The starting design is a nanobody against a YceI family protein from Comamonadaceae.

Target: MTQTLALLSAAALGCSLAPAAWAQQNLLAQHSRIEFTFEQLGVPVTGHFKAFEGEIALKLDELPASRLRLDVDTGSATLGDAQTDAELRKAAWFDTAAFPKARFALDKLQATGKNEYQAHGTLTIKNISHPVQAPVRLEAANGHAMARGSFTIERLSYQVGSGEWSDTSVVANPVRVQFQLAIEGLNPAQ

Starting nanobody: QVQLVESGGGLVQAGGSLRLSCAASGFTPSISAMYWYRQAPGKEREWVAAIIWSDGRTRYADSVKGRFTISRDNAKNTVYLQMNSLKPEDTAVYYCNVLQASPRRLPRFYWGQGTQVTVSA

Structure prediction before any mutation:
């Protein structure tokens, strides 16, 4: 009869040890920003996404074990103009009714210097996936780490801005994505 | 306000020529592109030709390439469509259109009222 009580105690301790995967890293969306910049008839235009979330497990002392996935609400894209924002949700652009999320999934993180990395990942928009890579810098800030970087995509390779919008002399094909990600529980190297 | 007035349409025999004009006002040329579209009865509106106002680059739909020429006159704020070797299939209402950029939104289209082109066999 005493063995049964011991097994229950061991099971409780085992569960506590497993969930003690402390060092959960959390994306602080309210301190983060994802911007996109493109040209139209030579005029630069910058927008951003209002809503995104992430699952983050970066291991800076064991880079191959690092994991990161960002999900961006495509319906949250804004240039600050209601008519434009509605257009961006349509089939020719993000088609948010069919594809509510865009995703970045980290494939590899390589050190390039102190708190500097090359991130390799897969970006999926409208169910179309392409490899991307970006230099990333980490900085300590106010109780979290800030990850900053940028990369360029070709919007038409994701069918973003199709139909009459596919004319690259009017709306340029390159889109620069700039990100600032506030990550709680991540400690940059000293 | 952007205003566009097309003219120069009419009736012409196959193999003939017409020159369409589009007088434009109220736009900012350096950030604008000008277009010709057409719509045949019972069909959707289709793109025909484009010109970037600032540098004069042009593009054409495959169906009109080599037969049609778009051009502009900066002094008159006027866009032209020279249509040569006309075919019955070119019969449509032709619309002038301007697309103007903004730093704060996607470009907006501004349309004229159209001019009828009829090509008889």
């Amino acid at each position: 009869m005493t063995q049964t009580l011991a097994l229950l105690s061991a099971a409780a301790l085992g569960c506590s040890l497993a969930p003690a995967a402390w060092a959960q890293q959390n994306l602080l969306a309210q301190h983060s920003r994802i911007e996109f910049t493109f040209e139209q008839l030579g005029v630069p235009v910058t927008g951003h996404f209002k809503a995104f979330e992430g699952e983050i497990a970066l291991k800076l002392d064991e880079l191959p074990a690092s994991r990161l996935r960002l999900d961006v609400d495509t319906g949250s894209a804004t240039l600050g103009d209601a008519q434009t924002d509605a257009e961006l949700r349509k089939a020719a652009w993000f088609d948010t009714a069919a594809f509510p999320k865009a995703r970045f999934a980290l494939d590899k993180l390589q050190a390039t210097g102190k708190n500097e990395y090359q991130a390799h990942g897969t970006l999926t928009i409208k169910n179309i996936s392409h490899p991307v890579q970006a230099p990333v810098r980490l900085e300590a800030a106010n109780g979290h780490a800030m990850a900053r970087g940028s990369f360029t995509i070709e919007r038409l390779s994701y069918q973003v801005g199709s139909g009459e919008w596919s004319d690259t002399s009017v709306v340029a094909n390159p889109v620069r994505v700039q990100f600032q990600l506030a990550i709680e529980g991540l400690n940059p190297a000293q | 306000q952007v205003q566009l007035v097309e003219s120069g349409g009419g009736l012409v025999q196959a193999g003939g020529s017409l020159r369409l004009s589009c007088a434009a006002s109220g736009f900012t040329p350096s950030i604008s592109a000008m277009y010709w579209y057409r719509q045949a009865p019972g069909k959707e509106r289709e793109w025909v030709a484009a010109i970037i106002w600032s540098d004069g680059r042009t593009r054409y739909a495959d169906s009109v390439k080599g037969r049609f020429t778009i051009s502009r006159d900066n002094a008159k704020n006027t866009v032209y469509l020279q249509m040569n070797s006309l075919k019955p299939e070119d019969t449509a209402v032709y619309y002038c259109n301007v697309l103007q950029a903004s730093p704060r939104r996607l470009p907006r289209f501004y349309w004229g009222q159209g001019t009828q082109v009829t090509v008889s066999a």

Numbering runs sequentially along each chain. Every structure and outcome here is computed, with binding judged from a prediction of the interface and never measured.

The nanobody leans mostly on CDR3, which lies along target Q40, L41 and V43 and reaches the helical residues T84, E87 and W165. CDR1 and CDR2 add contacts around target L41, V43 and D167. Each mutant is compared with the parent sequence, the best design so far.

Nanobody R59 forms a salt bridge with target D167, while R105 rests against target D81 and makes a backbone hydrogen bond to Q40. What do R59->M and R105->W do?

Result: They are expected to hurt binding, and the mutant cannot be placed reliably. Methionine cannot keep the salt bridge, though either mutation could be responsible.

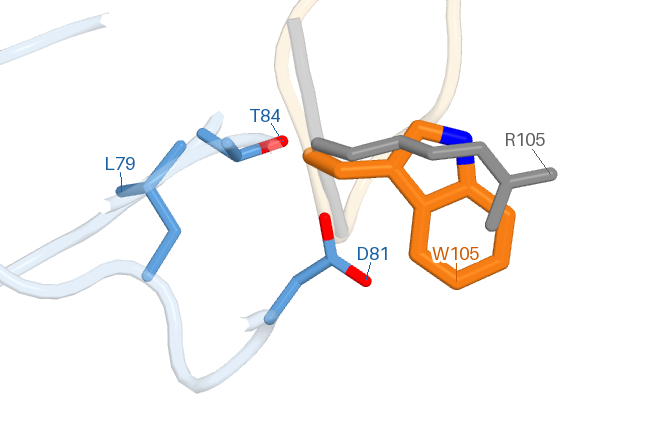
R105->W near target L79, D81 and T84, with the old side chain gray, the new one orange and target residues blue. Only one of the repeated predictions is pictured each time, with dashes for its possible hydrogen bonds; only those that persist from model to model count as bonds in the text.

Nanobody P107 and F109 both touch target W165, and P107 also meets Q40. How do P107->S and F109->I fare?

Result: The pair is expected to hurt badly, leaving the binding position uncertain. Losing proline's rigidity may loosen CDR3, but the effects are not separated.

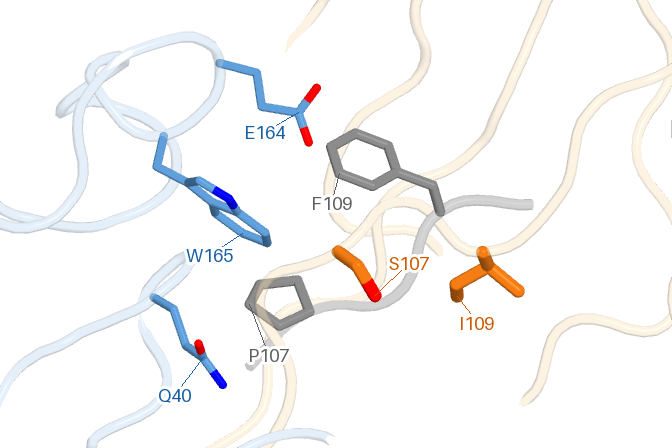
P107->S and F109->I, overlaid on the parent's pose, near target Q40, E164 and W165.

Nanobody L106 nestles among target F38, T84, E87 and W93, next to R105 and its contact with target D81. What follows from R105->K and L106->R?

Result: They are expected to hurt greatly, and no dependable pose emerges. A charge plausibly fits poorly in leucine's partly aromatic pocket.

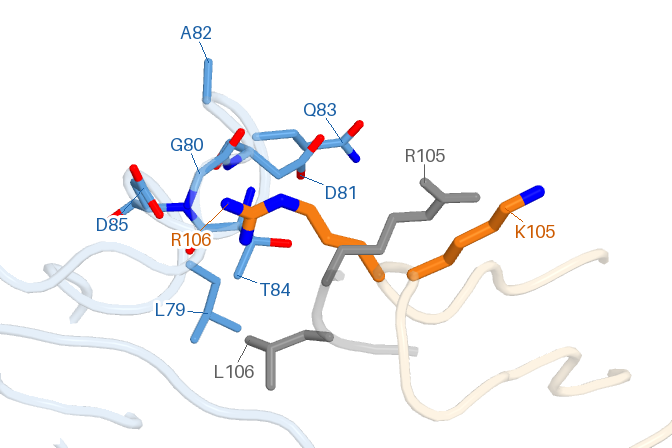
L106->R and R105->K, overlaid on the parent's pose, near target L79 through D85.

What about R105->F alone, replacing the arginine that touches target Q40 and D81?

Result: This is expected to hurt. Phenylalanine keeps both contacts, so they do not explain the loss.

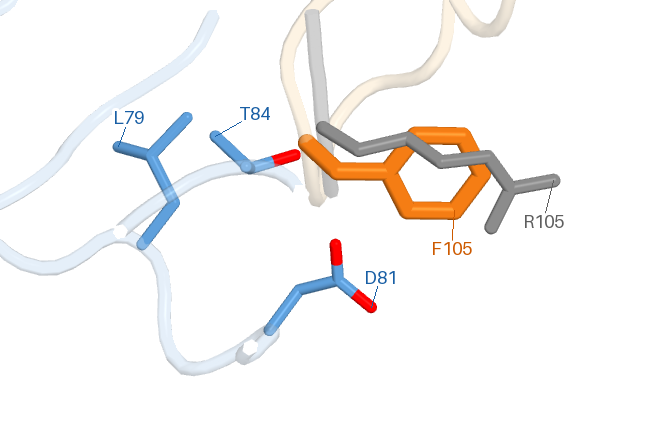
R105->F near target L79, D81 and T84.

Nanobody A101 sits against target Q40, L41 and V43, while R108 pairs with target D81 and hydrogen-bonds to Q83. What happens with A101->D and R108->H?

Result: The model expects them to hurt severely and finds no convincing placement. Aspartate may be buried against nonpolar side chains, and histidine is a poor substitute in a salt bridge.

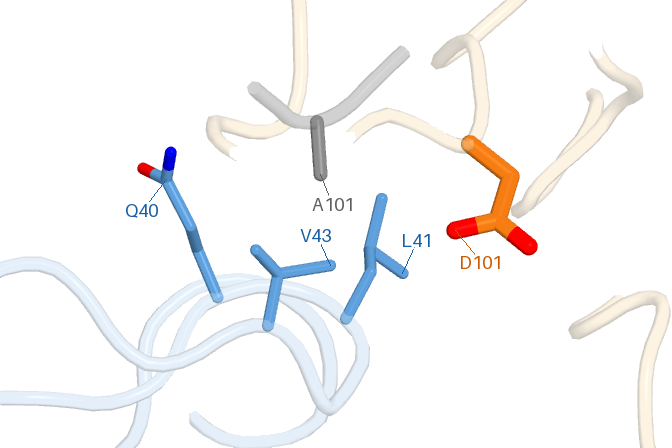
A101->D, overlaid on the parent's pose, near target Q40, L41 and V43.

Nanobody P103 touches target V43, and R104 grazes target L79 and D81. How does a mutant with P103->D and R104->N compare?

Result: It is expected to hurt binding, and its pose is uncertain. Both mutations make the loop less positive, which may suit this acidic site poorly.

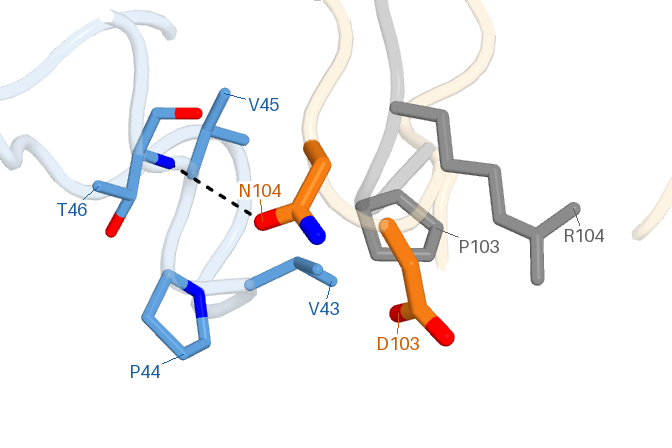
P103->D and R104->N near target V43, P44, V45 and T46.

In CDR1, I31 lies against target V43, while S54 in CDR2 has no lasting contact. What do I31->R and S54->R bring?

Result: Together they are expected to help, and this mutant becomes the parent sequence. R31 still touches target V43, and R54 brushes target L41 and G42. Added reach or positive charge may contribute, but neither mutation is tested alone.

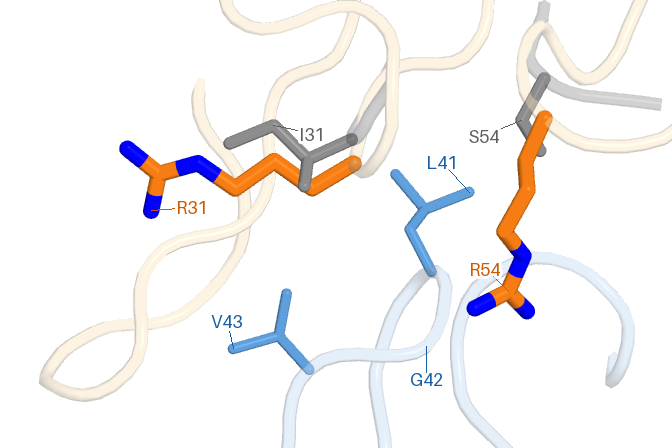
I31->R and S54->R near target L41, G42 and V43.

With R54 skimming target L41 and G42, and R108 bound to target D81 and Q83, what comes of R54->Y and R108->K?

Result: These are expected to hurt. Y54 settles more fully against target L41 and G42, but K108 holds no persistent contact. The lost salt bridge probably outweighs the added packing.

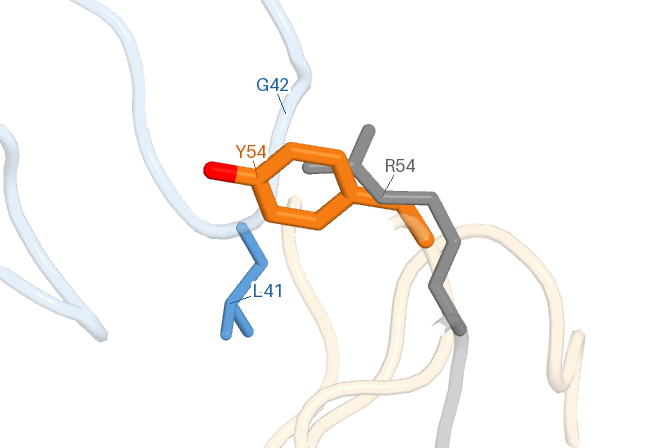
R54->Y near target L41 and G42.

Nanobody R31 touches target V43, and R59 pairs with target D167. Where do R31->K and R59->L lead?

Result: They are expected to hurt sharply, with no trustworthy pose. The missing bridge to target D167 is again a suspect, though K31 may contribute.

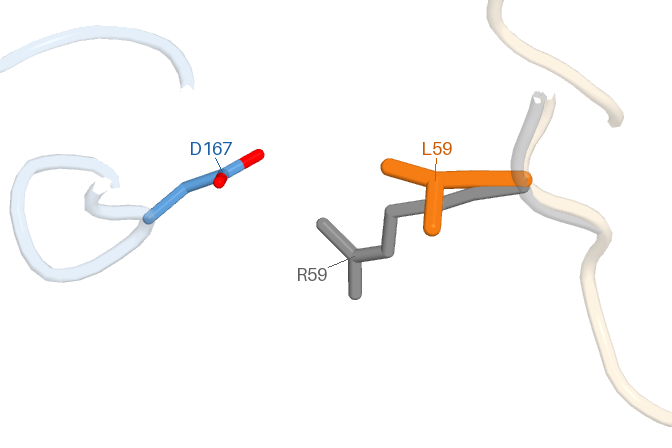
R59->L, overlaid on the parent's pose, near target D167.

Nanobody R104 lightly meets target L79 and D81, while L106 contacts target T84, E87 and W93. What is the effect of R104->N and L106->Q?

Result: The prediction is that they hurt. N104 loses touch, and Q106 moves to target L79, G80 and D81 as the pose shifts. Framework Y37 and W47 pick up target E164, but the backbone bonds to target Q40 disappear. Leucine may be what holds the loop in register.

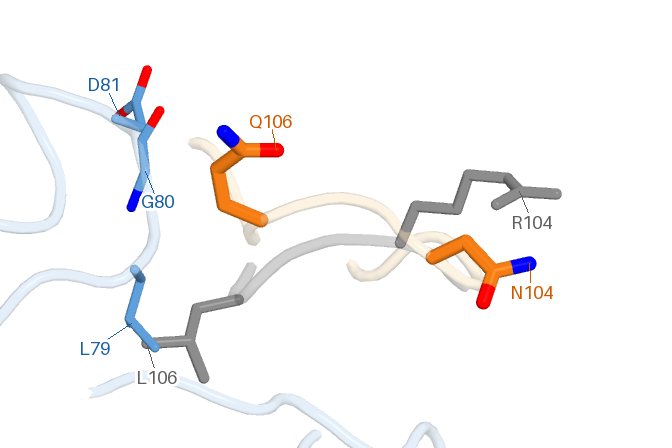
L106->Q and R104->N near target L79, G80 and D81, with the old binder overlaid on the new pose.

Nanobody I52 makes only faint contact with target L41 and S169. What does I52->L change?

Result: Even this conservative swap is expected to hurt. L52 also grazes target V170, while nanobody L106 and F109 gain target F38 and W165, respectively. These contacts offer no explanation for the decline.

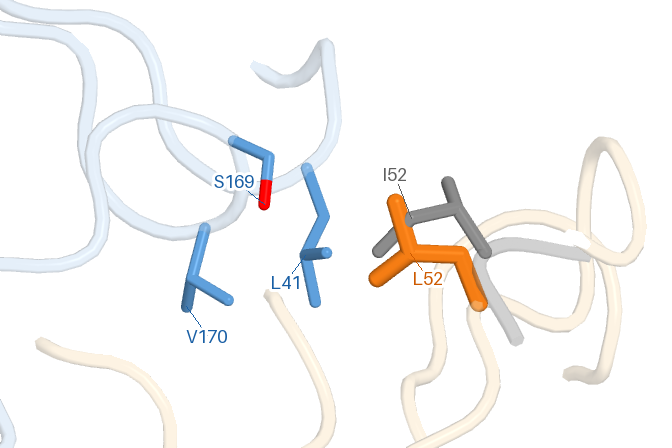
I52->L near target L41, S169 and V170.

In the current parent sequence, F109 has no stable contact with the target. How does F109->R perform?

Result: It is expected to help and is carried forward. R109 forms a salt bridge with target E164, probably turning an underused position into an anchor.

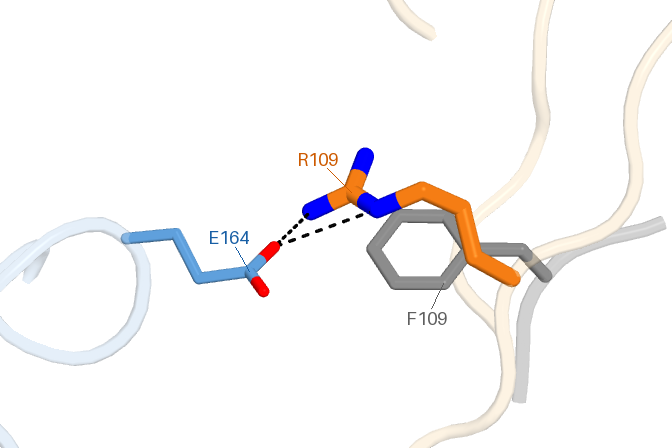
F109->R near target E164.

Nanobody R59 still pairs with target D167, and R105 still meets target Q40 and D81. What happens under R59->G and R105->L?

Result: This combination is expected to hurt a great deal, and its placement is unresolved. Every mutant lacking R59 does poorly, suggesting that its bridge matters, though each carries a second mutation.

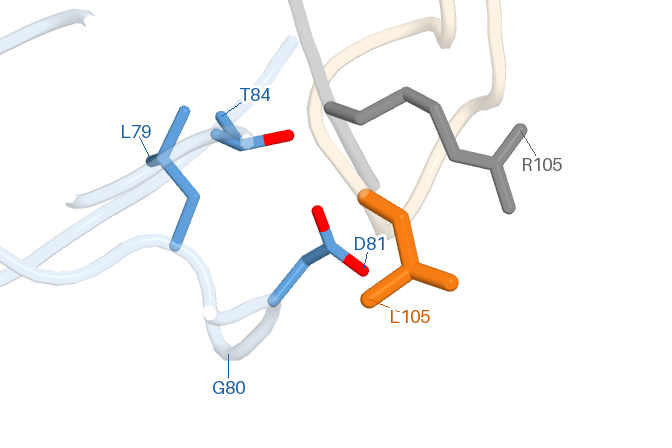
R105->L near target L79, G80, D81 and T84.

Nanobody P103 rests on target V43, and L106 on target T84, E87 and W93. What do the larger side chains of P103->M and L106->F do?

Result: They are expected to hurt heavily. M103 keeps target V43, and F106 adds target L88 and W165, so lost contacts are not the explanation. Crowding or a more flexible loop might be.

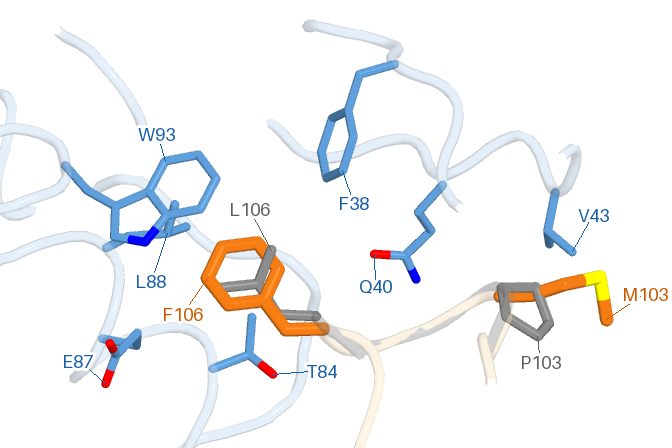
L106->F and P103->M near target F38, Q40, V43, T84, E87, L88 and W93.

Nanobody R57 has no consistent target contact, while R105 touches target Q40 and D81. How do R57->N and R105->F turn out?

Result: The pair is expected to help and enters the parent sequence. N57 stays free, and F105 keeps both contacts. Nanobody R59 gains a hydrogen bond to target S169, while L99 loses target V170 and R108 loses target Q83. Since R105->F alone was unfavorable earlier, the gain may come from N57 or the changed background.

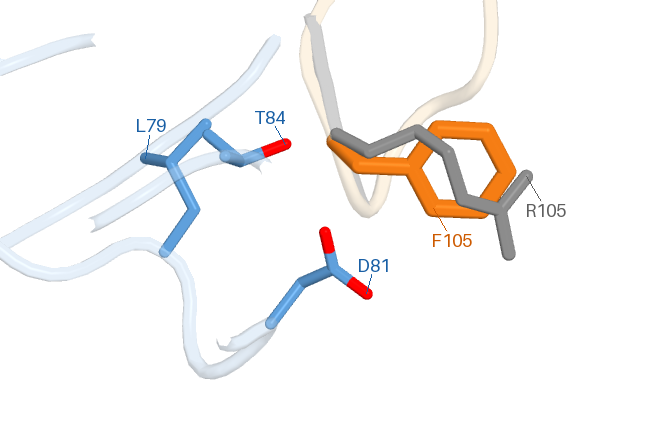
R105->F near target L79, D81 and T84.

Nanobody R108 retains its salt bridge with target D81. What does R108->N do?

Result: By itself it is expected to hurt greatly. N108 makes no lasting contact, and nanobody L106 slips off target F38. Arginine's reach and charge likely secure this part of CDR3, consistent with the histidine and lysine mutants.

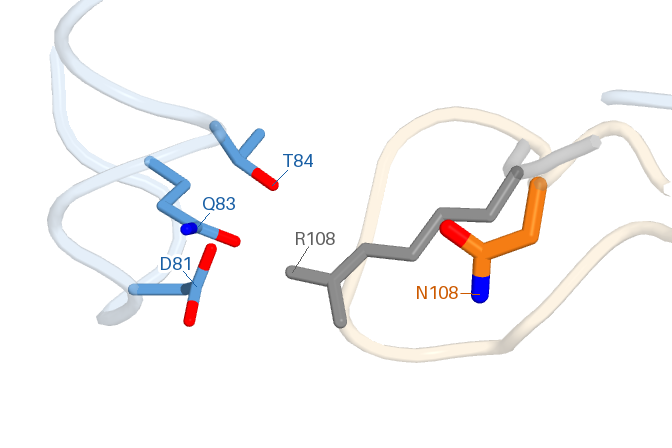
R108->N near target D81, Q83 and T84.

The best design carries I31->R, S54->R, R57->N, R105->F and F109->R. It is predicted to bind far better than the starting nanobody, with a confidently modelled interface.

Final nanobody: QVQLVESGGGLVQAGGSLRLSCAASGFTPSRSAMYWYRQAPGKEREWVAAIIWRDGNTRYADSVKGRFTISRDNAKNTVYLQMNSLKPEDTAVYYCNVLQASPRFLPRRYWGQGTQVTVSA

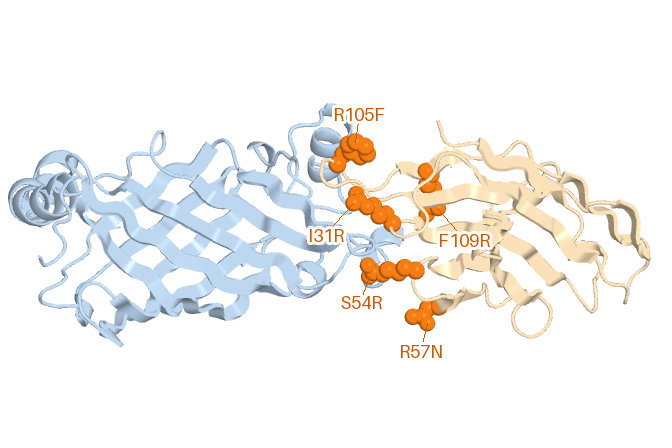
The final complex, with the target pale blue, the nanobody pale orange and side chains that differ from the start as orange spheres.

For this target, the predictions favor arginines at nanobody positions 59, 108 and 109, facing target D167, D81 and E164. The evidence is most direct at 108 and 109. Between these charges, they favor leucine at 106 in the pocket of target F38, T84, E87, L88 and W93, with P107 against target Q40 and W165.

Around target Q40, L41 and V43, the preferred design keeps compact A101, P103 and I52, adds R31 and R54, and makes backbone hydrogen bonds from positions 102 and 105. The side chain preferred at 105 appears to depend on context.

The predictions argue against giving up the salt bridges, even with lysine at 108. They also disfavor acidic residues at 101 or 103 and charged, polar or aromatic replacements at 106, although those appear only in paired mutations.